# Side-chain choices in a minibinder for a MerR family regulator

The target is a MerR family transcriptional regulator from Bacillaceae, or possibly one domain of it. The site is a helical surface mixing nonpolar and charged side chains.

Target sequence: MTYSMKQITEMTGVPASALRYYEKESILPFVERNDKVIRVYDDVNVEWIYFIRALRETDMPIREIKEYVALYMEGDATKEERRKLLLQHEQNVEAKLSSQFEYLKRIKKKLVSYGEIEKNLQ

Starting binder, 81 residues: STAELFRRAERLAERLASGALRVPGFSDEEQLRAALVIKHAVFKAILRAPGDPEEAEGIVEEVARFYLTPEQIERIEEAAR

Folding the sequences together gives this model.
């Protein structure tokens, strides 16, 4: 199955400017063009786009994503190094998730406190 | 496909966070927490099982069980029907 850039942006939520940027920075590999030099995406590209989006949405720096893609392109010999990069990022994301849970609890406590203050002033 | 799995899970998380889907008995905090757990599950599945829908689904289930009780998972699934 092949897709236009418009179909990809509608499917993935990734804007066209981001898709062009990822290709330019060698983050999104394997993008082909048709006879009219228009980008054509396949299902492998879709998987890569979701992968890159997941890394970006969790604040992985562009330089680290580039490093991962470069290692991927070197082949199976770098598999363990690639795993270590993703594991470290996963751990960072999990630490942030735990912090977000604690922050939600603190906000809920403050809102209850404000409700008690308002009640006393009325 | 994995793309369809991810899209459905992300949609569910958005509906929980916005309140467009209300799970009976969940507070607003529980709605937001569930949404964050689901988004994290999708993130982990993308990292560990890109292109393998069966493995990706297993990872989503594993993450959900780690952060949510079986009762919470069941209530979310019932509300999403």
């Amino acid at each position: 199955m092949t897709y236009s850039m418009k179909q990809i942006t509608e499917m993935t939520g990734v804007p066209a400017s981001a898709l062009r940027y990822y290709e330019k920075e060698s983050i999104l590999p394997f993008v082909e063009r048709n006879d009219k030099v228009i980008r054509v995406y396949d299902d492998v590209n879709v998987e890569w786009i979701y992968f890159i989006r997941a890394l970006r949405e969790t604040d992985m720096p562009i330089r680290e994503i580039k490093e991962y893609v470069a290692l991927y392109m070197e082949g199976d010999a770098t598999k363990e190094e690639r795993r270590k990069l993703l594991l470290q990022h996963e751990q960072n994301v999990e630490a942030k998730l735990s912090s977000q849970f604690e922050y939600l609890k603190r906000i809920k406590k403050k809102l209850v406190s404000y409700g008690e203050i308002e009640k006393n002033l009325q | 496909s994995t793309a369809e799995l991810f899209r459905r899970a992300e949609r569910l998380a958005e509906r929980l966070a916005s309140g467009a889907l209300r799970v009976p008995g969940f507070s607003d905090e529980e709605q937001l927490r569930a949404a964050l757990v689901i988004k994290h599950a999708v993130f982990k599945a993308i990292l560990r099982a890109p292109g393998d829908p069966e493995e990706a689904e297993g990872i989503v289930e594993e993450v959900a069980r780690f952060y949510l009780t079986p009762e919470q998972i069941e209530r979310i699934e019932e509300a999403a029907r």

Every structure and effect described here is computed rather than measured. Each candidate is made from, and compared with, the best binder so far, called the working design. Replacements are always in the binder and carry forward only where stated.

## 1. H40F

Problem. H40 sits on helix 2 of the starting binder, which has no reliable docked position. If built, would H40F bind better?

Solution. Most likely, yes: the predicted gain is large, and H40F is kept. F40 rests against target V93, E94 and L97, a largely nonpolar patch that probably suits phenylalanine better than polar histidine.

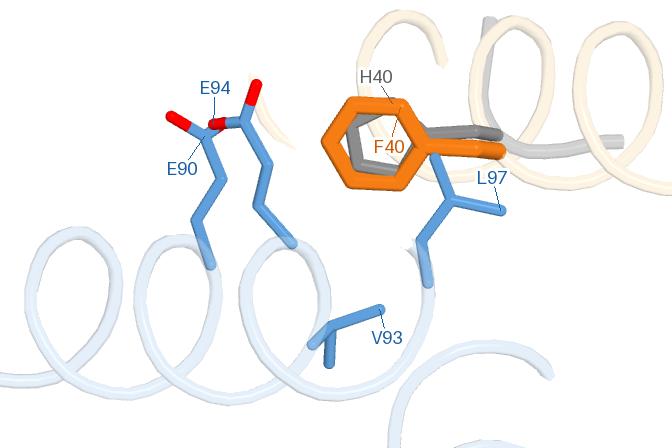
H40F, with the old side chain gray, the new one orange, and target E90, V93, E94 and L97 blue. Throughout, dashed lines are the polar contacts of just the one model drawn; the text counts only contacts that most of the models share.

## 2. I46L

Problem. I46, on helix 2, lies against target F51 and A54. Does I46L make the association less stable?

Solution. Yes, predicted stability falls sharply, and no dependable pose remains. The residues are isomers, so branching probably matters here.

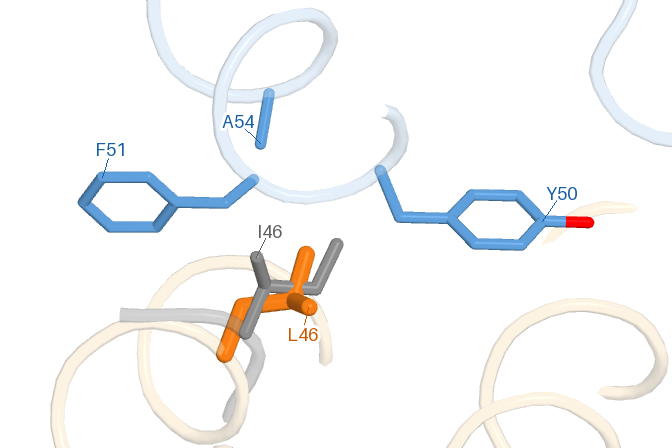
I46L beside target Y50, F51 and A54.

## 3. R7I

Problem. R7, on helix 1, contacts target M11. How does R7I affect the bound state?

Solution. The modelled complex is destabilised. I7 only grazes target M11 and Y50, perhaps lacking arginine's reach.

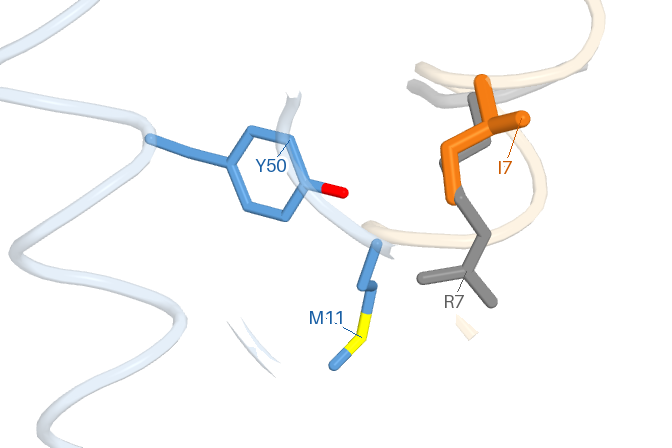
R7I beside target M11 and Y50.

## 4. F6Y

Problem. F6, on helix 1, brushes target Y50. Is F6Y an upgrade?

Solution. Yes, a predicted upgrade, and it joins the working design. Y6 settles against target Y50, while binder T2 and the G51 backbone gain hydrogen bonds to target E47. The hydroxyl may help seat this partly polar edge.

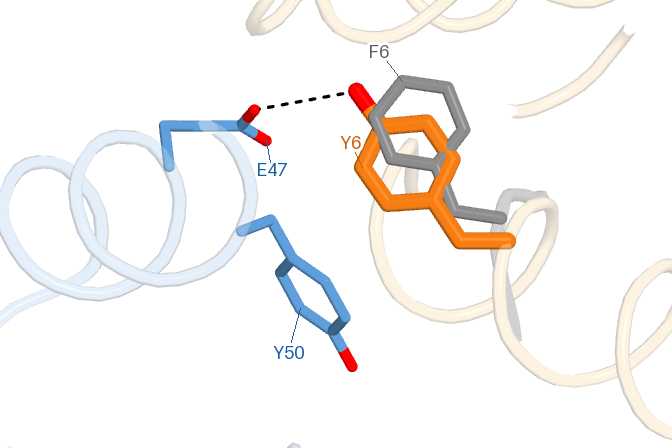
F6Y beside target E47 and Y50.

## 5. F43L

Problem. F43, on helix 2, nestles among target A54, T58, H89, E90 and V93. Is binding lost with F43L?

Solution. Yes, predicted binding declines steeply. L43 misses target H89 and E90, suggesting that it underfills the pocket. Binder F40 picks up target E90, but binder G51 loses its hydrogen bond.

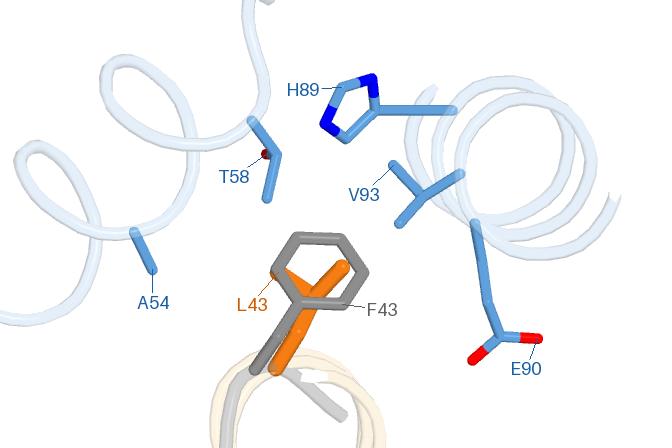
F43L among target A54, T58, H89, E90 and V93.

## 6. P50L

Problem. Loop residue P50 lightly touches target E47. Would a P50L candidate beat the working design?

Solution. Probably not; it is predicted to fall far short. The binder shifts, L50 skims target Q100 and I107, and both hydrogen bonds to target E47 vanish, as does binder K44's contact with target E90. Proline's rigidity may hold the loop in shape.

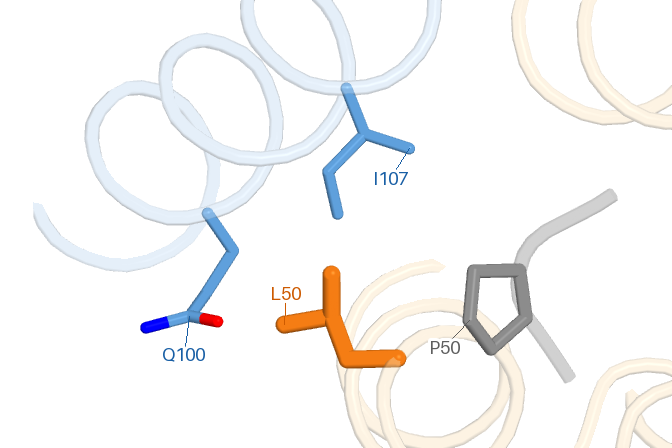
P50L near target Q100 and I107, with the old binder overlaid on the new pose.

## 7. L47F

Problem. L47, on helix 2, meets target F51. Does L47F make the association less stable?

Solution. Yes, much less stable in the prediction, with no convincing docking. The ring may be too bulky for this space.

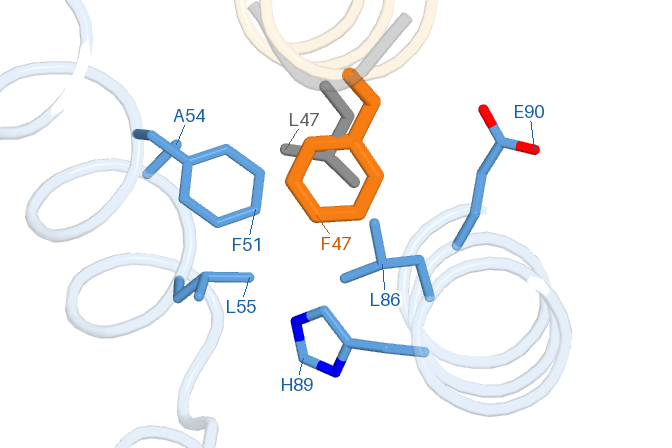
L47F near target F51, L55, L86 and H89.

## 8. R48I

Problem. R48, on helix 2, forms a salt bridge with target E90. What does R48I do to the bound state?

Solution. The computed complex is strongly destabilised. I48 finds no lasting contact, and binder K44 also leaves target E90. Positive charge seems valuable beside this glutamate.

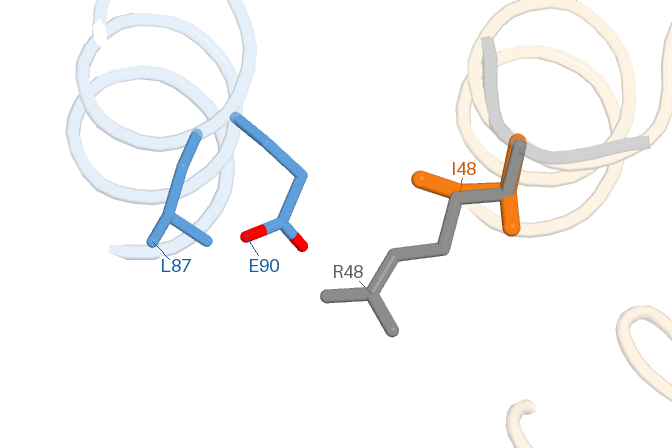
R48I beside target L87 and E90.

## 9. T2E, F40A and K44L

Problem. On helix 1, T2 hydrogen-bonds to target E47. On helix 2, F40 covers target V93, E94 and L97, and K44 meets target E90. Are T2E, F40A and K44L together an upgrade?

Solution. No, a major predicted downgrade, without a trustworthy pose. Losing the ring and putting an acid near target E47 could both hurt, but their effects cannot be separated.

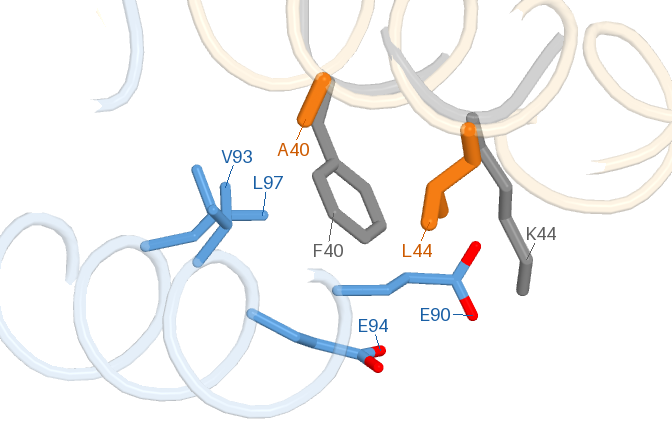
F40A and K44L overlaid on the earlier pose, with target E90, V93, E94 and L97.

## 10. I46W, L47Y and G51S

Problem. I46 and L47 share target F51, and loop residue G51 hydrogen-bonds to target E47. Is binding lost with I46W, L47Y and G51S?

Solution. Yes, expected binding drops greatly, and placement becomes uncertain. Two large rings may crowd the interface, though the loop replacement could contribute.

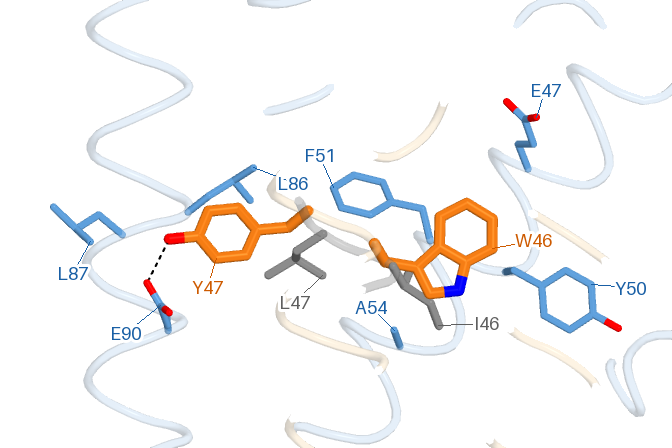
I46W and L47Y near target Y50, F51, A54 and L86.

## 11. F40Y

Problem. F40 lies across target V93, E94 and L97. If built, would F40Y outdo the working design?

Solution. Probably not; they are predicted to be about even, so F40 stays. Y40 touches the same residues, suggesting that the six-membered ring matters and the hydroxyl adds little.

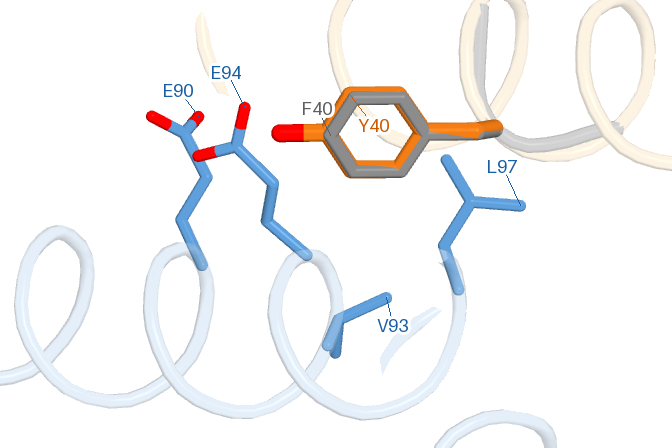
F40Y beside target E90, V93, E94 and L97.

## 12. R7I, E10W and G51R

Problem. R7 now brushes target M11 and Y50, its helix 1 neighbour E10 forms a salt bridge with target R53, and G51 bonds to target E47. Do R7I, E10W and G51R make the association less stable?

Solution. Yes, modelled stability plunges, leaving no clear pose. R7I was unfavorable alone; removing the salt bridge or the flexible glycine may add to the cost.

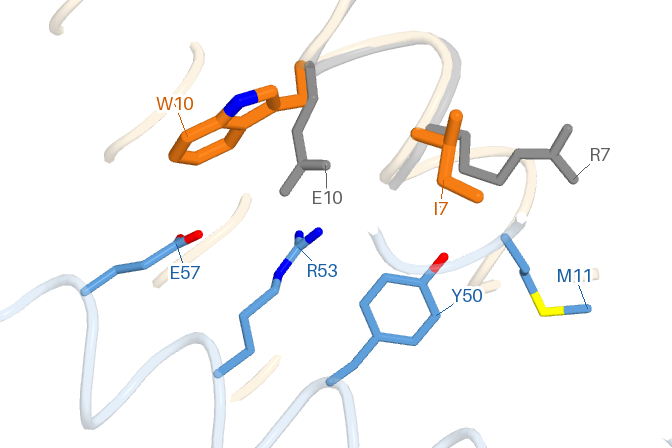
R7I and E10W overlaid on the earlier pose, with target M11, Y50, R53 and E57.

## 13. E29G, L32M and L47V

Problem. On helix 2, E29 pairs with target K108, E29 and L32 touch target L104, and L47 meets target F51. How do E29G, L32M and L47V affect the bound state?

Solution. It is destabilised in the prediction. G29 loses the salt bridge, M32 retains target L104, and V47 trades target F51 for L86. Binder E10 also approaches the like-charged target E57. No single cause is isolated.

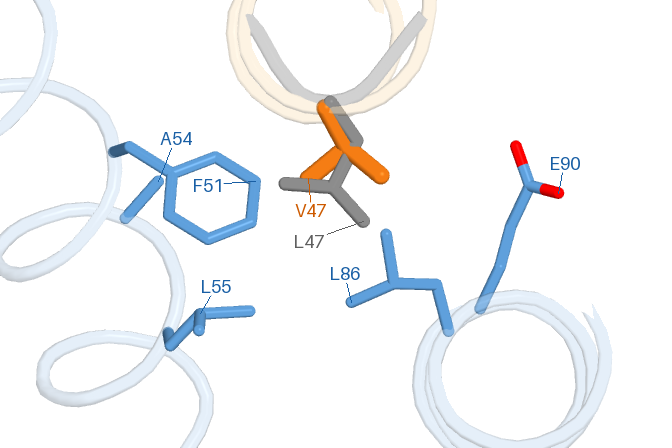
L47V near target F51, L55 and L86.

## 14. E10A

Problem. E10 pairs with target R53. Is E10A an upgrade?

Solution. No, a severe predicted downgrade, with docking unresolved. This lone replacement suggests that the salt bridge helps anchor helix 1.

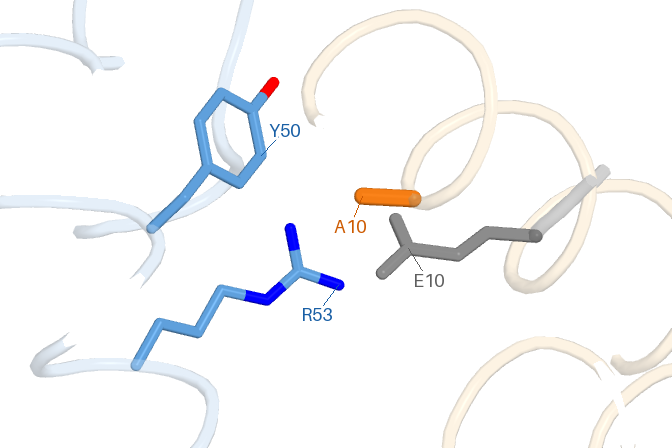
E10A beside target Y50 and R53.

## 15. S27E, F43Y and G51L

Problem. Loop residue S27 grazes target K108, F43 fills the pocket by target A54 and H89, and G51 bonds to target E47. Is binding lost with S27E, F43Y and G51L?

Solution. Yes, computed binding declines heavily, and no credible pose emerges. A buried hydroxyl or a strained loop might be responsible.

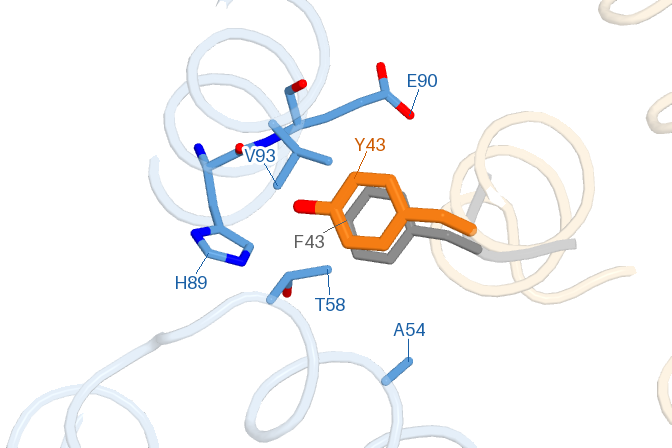
F43Y overlaid on the earlier pose, with target A54, T58, H89, E90 and V93.

## 16. Y67D

Problem. Y67, on helix 3, hydrogen-bonds to target E94 and leans on target L97 and F101. Would Y67D beat the working design?

Solution. Probably not; predicted binding is far poorer and placement unreliable. Aspartate removes the ring and probably repels target E94.

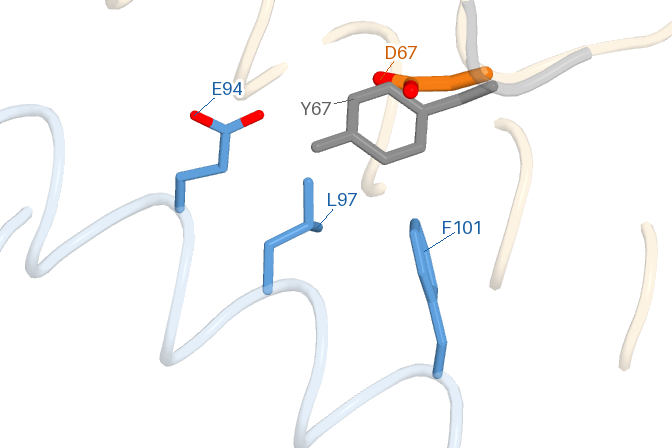
Y67D overlaid on the earlier pose, with target E94, L97 and F101.

## 17. A3Y, R33Y and L47V

Problem. A3, on helix 1, touches target Y50; R33 and L47, on helix 2, touch target F101 and F51 respectively. Do A3Y, R33Y and L47V make the association less stable?

Solution. Yes, predicted stability is far lower, with no settled pose. Tyrosine may not fit alanine's space, but the contacts do not identify a cause.

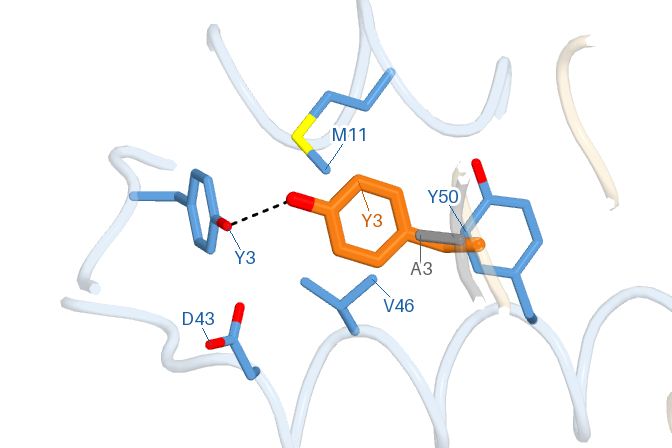
Binder A3Y near target M11, D43, V46 and Y50.

## 18. D28E, E29Q and F66R

Problem. D28 on helix 2 and F66 on helix 3 lack persistent contacts, while E29 touches target L104 and pairs with target K108. How do D28E, E29Q and F66R affect the bound state?

Solution. The modelled complex is stabilised, and all three are kept. E28 stays free, and Q29 touches target K108 without a salt bridge. New bridges join R66 to target E94 and binder K44 to target E90. These plausibly outweigh the lost one, though no replacement is tested alone.

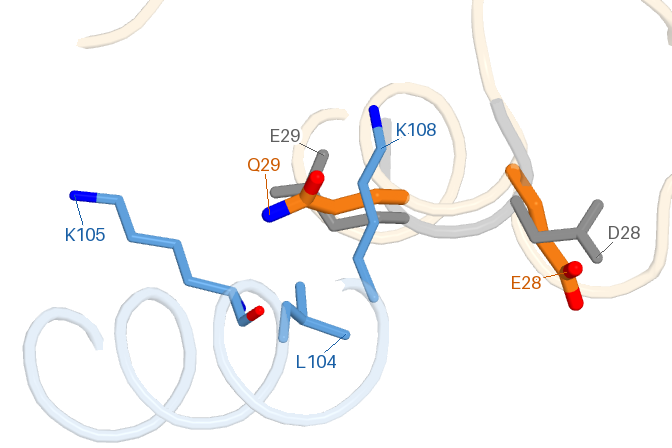
D28E and E29Q near target L104, K105 and K108.

## 19. Y6L

Problem. Y6 rests on target Y50 and now also hydrogen-bonds to target E47. Is Y6L an upgrade?

Solution. No, a large predicted downgrade. L6 holds no steady contact, binder T2 and G51 lose target E47, binder I46 leaves target Y50, and binder E10 nears the acidic target E57. Tyrosine's ring and hydroxyl appear to organise this edge.

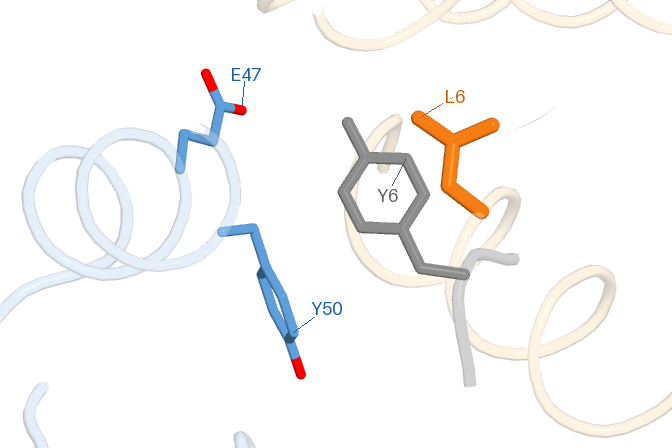
Y6L beside target E47 and Y50.

## What the target wants

The best design overall is candidate 18, carrying F6Y, D28E, E29Q, H40F and F66R. It has a confidently modelled interface and is predicted to bind far better than the start.

Final sequence: STAELYRRAERLAERLASGALRVPGFSEQEQLRAALVIKFAVFKAILRAPGDPEEAEGIVEEVARRYLTPEQIERIEEAAR

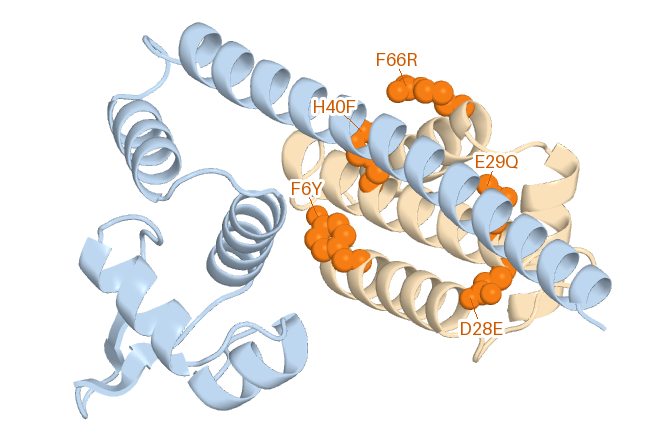
The final complex, with the target pale blue, the binder pale orange, and side chains that differ from the start as orange spheres.

The predictions favor a closely fitted nonpolar core on binder helix 2: phenylalanine or tyrosine at 40, phenylalanine at 43, isoleucine at 46 and leucine at 47. On the flanking helices they favor tyrosines at 6 and 67, each combining packing with a hydrogen bond to a target glutamate, and arginine over isoleucine at 7.

Around this core they favor complementary charges: binder E10 facing target R53, binder K44 and R48 facing target E90, and probably binder R66 facing target E94. They argue against shrinking the aromatic anchors, reshaping or enlarging binder 46 and 47, removing the charge at 10 or 48, and disturbing the binder's P50–G51 loop, although G51 is only ever replaced alongside other residues.